# Fitting a Helical Minibinder to a Collagen VII Domain

The surface covered by the binder consisted mainly of β-strands and a neighboring loop, with a hydrophobic patch of leucine, valine, proline and phenylalanine bordered by arginines and small polar residues. It belonged to a fibronectin type-III domain of the human collagen alpha-1(VII) chain.

Target sequence: PVTDLQATELPGQRVRVSWSPVPGATQYRIIVRSTQGVERTLVLPGSQTAFDLDDVQAGLSYTVRVSARVGPREGSASVLTVRREPET

Starting binder sequence: SFDLEALLDRFGFSPEKRAVLRALYEELLRAMGERGARQNIYIIMRNFAETGRSREEIEEFLRDIREAFQ

Structure prediction before any mutation:
């Protein structure tokens, strides 16, 4: 499984999702789902261990599932919940 | 609408990289449909451009995608 799955808030309603490289990973598979049910699927090269999630609406929760594929094998997904608080 | 050639131009990929990226987009279309492929290829191309990935590295990813979505 993927380790150190983290989210960092960025300007412009963006969140950077990052994780530690998985030795031998050839691909990472990402599923992002909001509380409104919208799902985004991404596949990234094994050399990419971060991406920027844009259009992150304040007050919504997003689940981010990341799994690594090493050759023909796909490991278990790690899950992170992201919520950007409204400004007050 | 979506214009793959315009994206390839915007990121400035060499002709040999463009050929590989076009093939990659075709594989993504088969695997996840048009909406998913459009979003995914943009994120991948941006990363490849920012990190200076070689044609060989991009071809390796294409091979991995083909194997993953058999």

The 70-residue binder met this surface chiefly through its third and fourth helices. On helix 3, Ile43 rested against target Leu42 and Phe51, while Asn40 hydrogen-bonded to the backbone of target Val43. On helix 4, Phe61 covered target Val43, Leu44 and Pro45.

None of these binders was made or assayed; all structures and binding effects are predictions. Each variant was built from, and compared with, the best design up to that point, called the template.

## The binder loop and the hydrophobic patch

Leucine in place of Arg53, in the binder loop between helices 3 and 4, was predicted to weaken binding. Arginine had hydrogen-bonded to target Ser47, whereas leucine only grazed target Ser47 and Gln48. A hydrocarbon side chain cannot donate a hydrogen bond, which probably explained the loss. Arginine stayed.

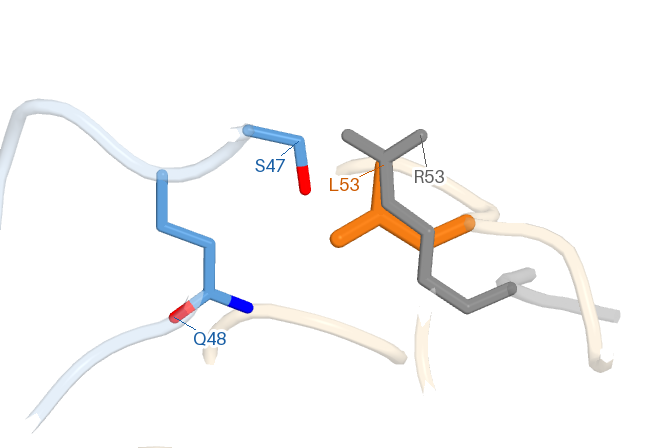
Leucine (new, orange) in place of binder Arg53 (old, gray), with target Ser47 and Gln48 in blue. The close-ups each come from a single predicted structure, whose polar contacts are dashed; the description keeps to bonds found in a majority of the models.

Leucine in place of Phe48, on helix 3, left predicted binding about the same. The ring's contact with target Pro45 disappeared, but binder Ile44 now met that proline and binder Arg53 engaged target Ser47 more fully, perhaps in compensation. The template kept phenylalanine.

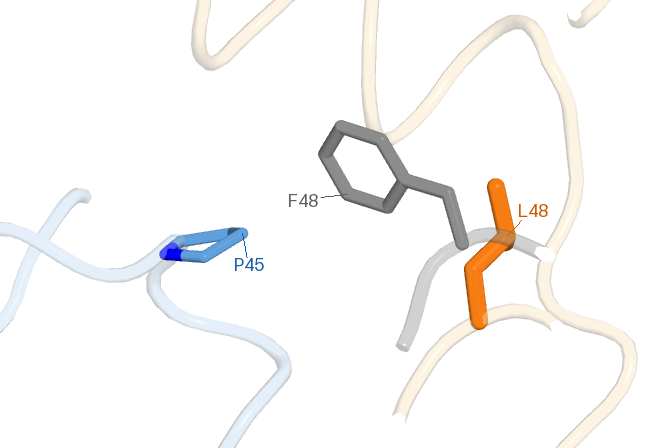
Leucine in place of binder Phe48, with target Pro45.

Phenylalanine in place of Ile65, on helix 4, was neither favored nor disfavored by the calculation. Both side chains lay against target Val43, so the larger ring found no new partner, and it was not adopted.

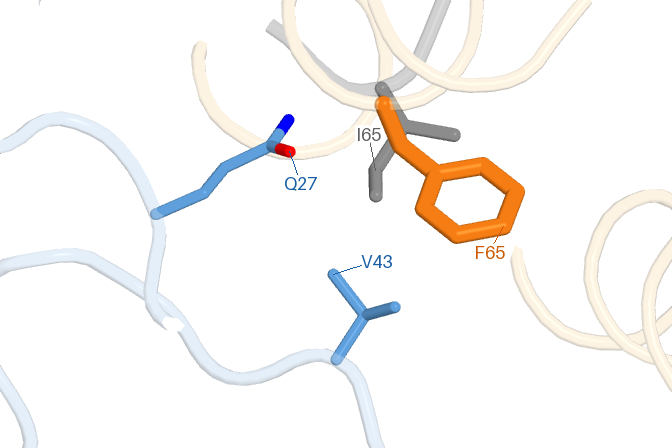
Phenylalanine in place of binder Ile65, with target Gln27 and Val43.

## Helix 3 along the target strand

With aspartate in place of Gly36, the binder was predicted to bind more tightly. Glycine had made no consistent contact; aspartate lay against target Arg40 and hydrogen-bonded to the backbone of target Thr41. These interactions plausibly secured the start of the helix, where a negative charge would also suit the nearby arginine. This variant became the template.

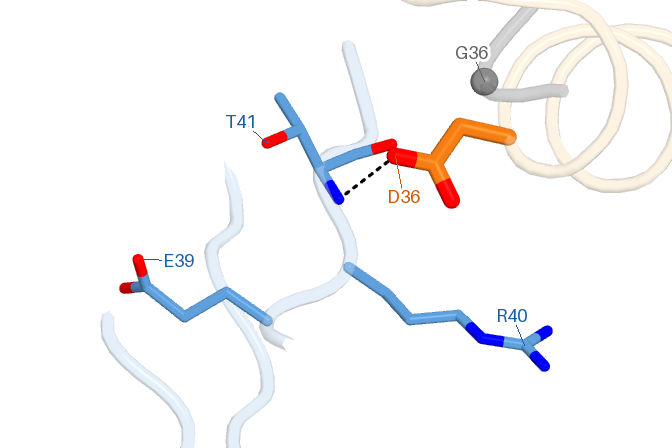
Aspartate in place of binder Gly36, with target Glu39, Arg40 and Thr41.

Glutamate in place of binder Gln39 made little difference to computed binding. A hydrogen bond to target Arg40 became a salt bridge, while contact with target Leu42 persisted. The cost of stripping water from the charges may have offset their attraction. Glutamine was retained.

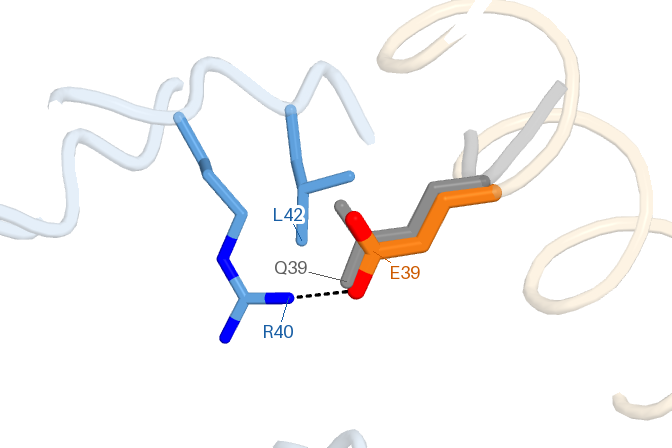
Glutamate in place of binder Gln39, with target Arg40 and Leu42.

Valine in place of binder Ile44 was favored by the calculation. Isoleucine had only skimmed target Val43, Leu44, Pro45 and Gln48, but valine settled against target Leu44. The shorter side chain may have let the helix seat better on the strand. Val44 joined Asp36 in the template.

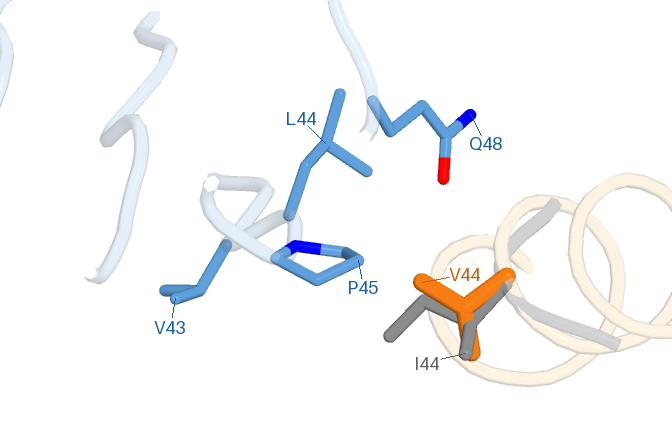
Valine in place of binder Ile44, with target Val43, Leu44, Pro45 and Gln48.

Glutamine in place of binder Arg38 had no appreciable effect on predicted binding. Neither residue maintained contact with the target, and the template was left alone.

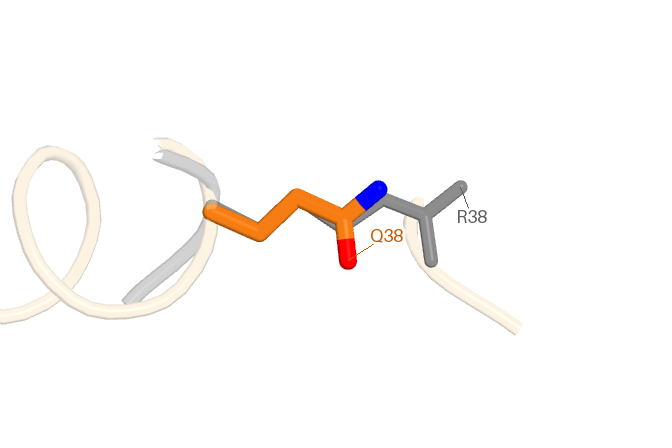
Glutamine in place of binder Arg38, with no target residue near enough to show.

## Across the face formed by both helices

A binder with glutamine in place of Asn40, lysine in place of Arg53 and glycine in place of Asp64 was predicted to bind much more weakly. Gln40 preserved the hydrogen bond to target Val43, and Lys53, like arginine in this template, merely brushed target Ser47. Gly64 exchanged contacts with target Gln27 for a backbone hydrogen bond to target Arg29.

The whole binder also shifted. Its Asp36 lost the bond to target Thr41, its Ile43 left target Phe51, and its Val44 left target Leu44. New contacts, including a salt bridge from binder Arg35 to target Asp54, apparently did not compensate. No single substitution could be blamed, and none was kept.

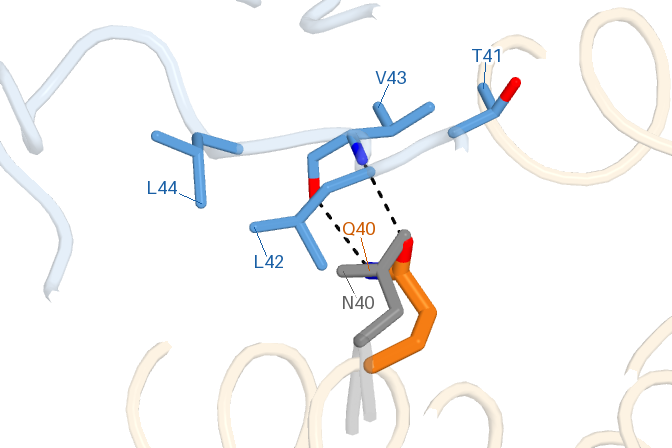
Glutamine in place of binder Asn40, with target Thr41, Leu42, Val43 and Leu44.

Histidine in place of Asp36, threonine in place of Ile43 and tryptophan in place of Phe61 together gave a binder strongly disfavored by the calculation. It could not be placed reliably on the target and was discarded. The replaced residues had bonded to target Thr41 and covered much of the hydrophobic patch, so disruption at either site could have contributed.

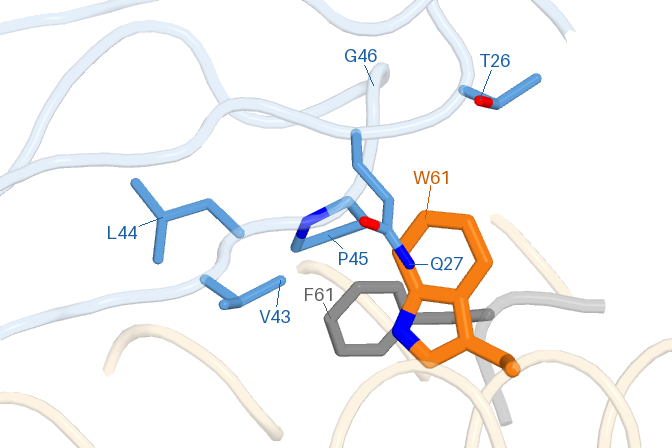
Tryptophan in place of binder Phe61, with target residues including Val43, Leu44 and Pro45.

Histidine in place of binder Phe61 was predicted to bind about as well as the template. It covered target Val43, Leu44 and Pro45 as phenylalanine had, suggesting that a smaller, more polar ring could serve here. Phenylalanine remained.

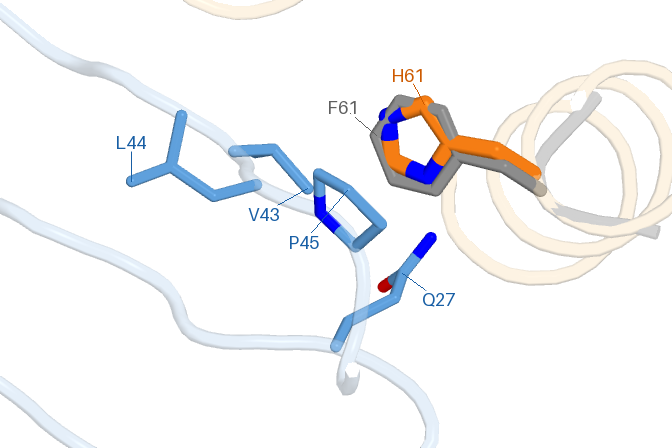
Histidine in place of binder Phe61, with target Gln27, Val43, Leu44 and Pro45.

With isoleucine in place of Met32 on helix 2, and glutamate in place of both Phe61 and Asp64 on helix 4, predicted binding fell sharply. No dependable binding geometry emerged. In the template, Met32 had only grazed target Thr41 and Val43, while Asp64 engaged target Gln27. Putting a charge where Phe61 had covered hydrophobic surface was a likely cause, although this rejected variant did not isolate it.

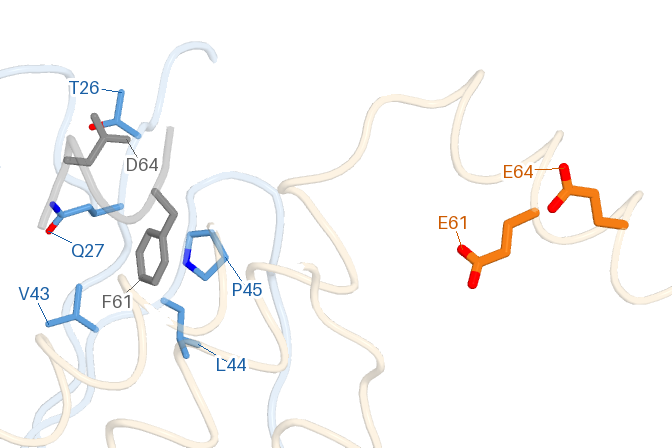
Glutamate in place of binder Phe61 and Asp64, overlaid on the template's pose, with target Gln27, Val43, Leu44 and Pro45.

Tyrosine in place of binder Asn40 was heavily disfavored by the calculation. Asparagine had fitted against target Leu42 and Val43 while bonding to the latter's backbone; with tyrosine, the binder's placement became uncertain. The bulky ring probably could not fit so close to the strand, and asparagine stayed.

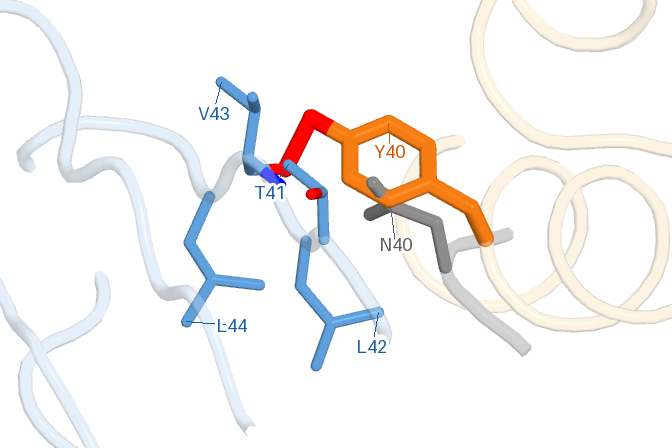
Tyrosine in place of binder Asn40, with target Thr41, Leu42, Val43 and Leu44.

A binder carrying glutamate in place of both Asp36 and Gln39, with phenylalanine in place of Arg53, was predicted to bind far more weakly. Glu36 kept the bond to target Thr41 but no longer rested on target Arg40, with which binder Glu39 formed a salt bridge. Phe53 scarcely reached target Ser47. Elsewhere, binder Asn47 gained a hydrogen bond to target Gln48, and binder Arg35 no longer held its positive charge near target Arg40. These contacts did not readily explain so large a loss. The template stood.

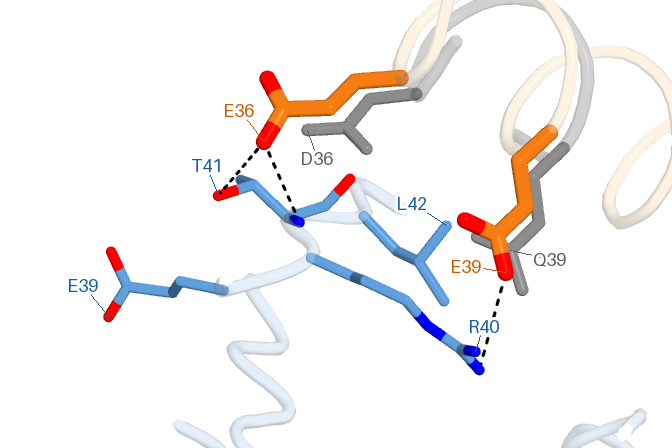
Glutamate in place of binder Asp36 and Gln39, with target Glu39, Arg40, Thr41 and Leu42.

Phenylalanine in place of Arg35, isoleucine in place of Phe61 and glycine in place of Ala68 greatly weakened the binder's predicted association. The modelled complex was unreliable, and the variant was dropped. Arg35 had bonded to the backbone of target Glu39, Phe61 had covered the hydrophobic patch, and Ala68 had touched target Arg69. Losing any of these might have mattered, as might glycine's tendency to destabilize helices.

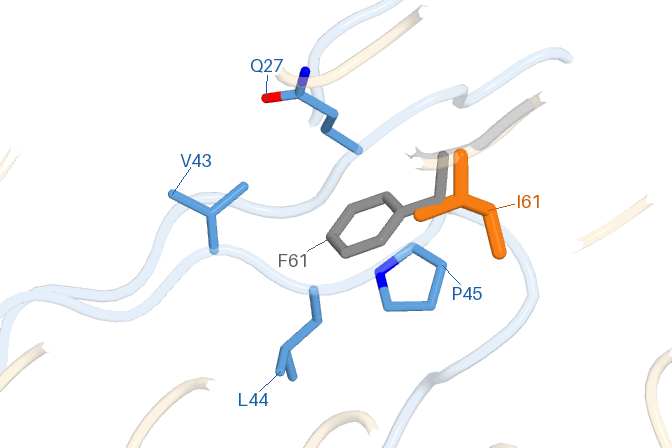
Isoleucine in place of binder Phe61, overlaid on the template's pose, with target Gln27, Val43, Leu44 and Pro45.

## The borders of the hydrophobic patch

A binder with histidine in place of Asn47, asparagine in place of Asp64 and methionine in place of Ala68 was predicted to bind more tightly. On helix 3, His47 kept the contact with target Gln48 and added packing and a hydrogen bond to target Ser47. On helix 4, Met68 reached target Arg29 and Val43 as well as Arg69, while Asn64 gave up the bond to target Gln27. Binder Val44 also gained contact with target Pro45.

Methionine's flexible chain can lie along both valine and the hydrocarbon portion of arginine, so broader coverage was a reasonable explanation. The benefit could be assigned only to the substitutions as a group, and all three entered the template.

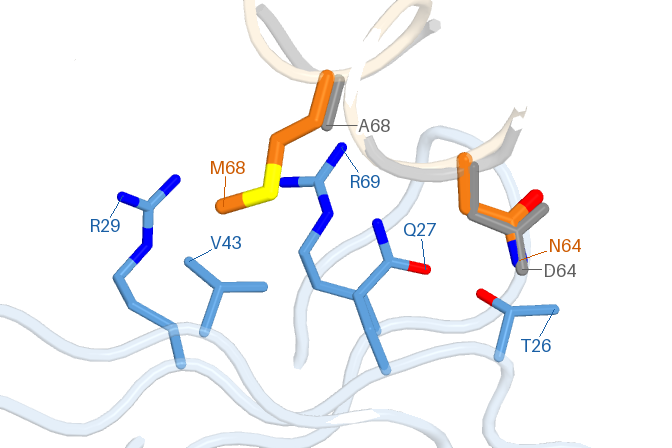
Methionine in place of binder Ala68 and asparagine in place of binder Asp64, with target Thr26, Gln27, Arg29, Val43 and Arg69.

Tyrosine in place of binder His47 left computed binding essentially unchanged. It preserved histidine's contacts, reached target Pro45 and bonded to the backbone of target Ser47, while the backbone of binder Asn64 bonded to target Gln27. The added contacts brought no evident advantage, and histidine was kept.

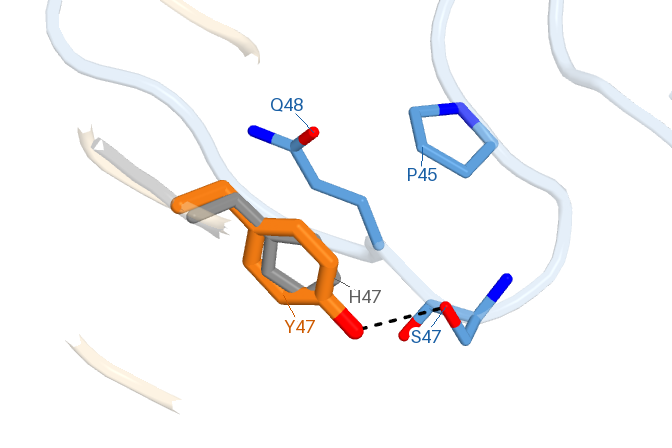
Tyrosine in place of binder His47, with target Pro45, Ser47 and Gln48.

## The interface as a whole

The best design carried Asp36, Val44, His47, Asn64 and Met68, and was predicted to bind far more tightly than the starting binder.

Final binder sequence: SFDLEALLDRFGFSPEKRAVLRALYEELLRAMGERDARQNIYIVMRHFAETGRSREEIEEFLRNIREMFQ

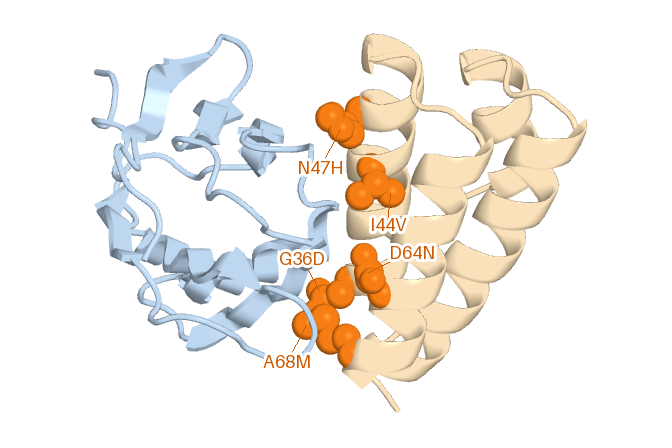
The final complex, with the target pale blue, the binder pale orange and side chains that differ from the start as orange spheres.

The predictions favored a binder that combined hydrogen bonds to the target's backbone with well-fitted hydrophobic packing. Short polar residues, binder Asp36 and Asn40, supplied the bonds to target Thr41 and Val43. Binder Ile43, a compact Val44 and a ring at position 61, either phenylalanine or histidine, covered the hydrophobic patch, supported by nonpolar residues at 65 and 69. At its borders, the favored combination placed a hydrogen-bonding ring at binder position 47 and a long, flexible nonpolar side chain at 68.

The calculation disfavored tyrosine at binder position 40, leucine at 53, and the combinations that replaced Asp36, Asn40 or Phe61. Extra bulk at 65 and a salt bridge from 39 offered no predicted gain, suggesting that close fit along the target strand mattered more than added size or charge.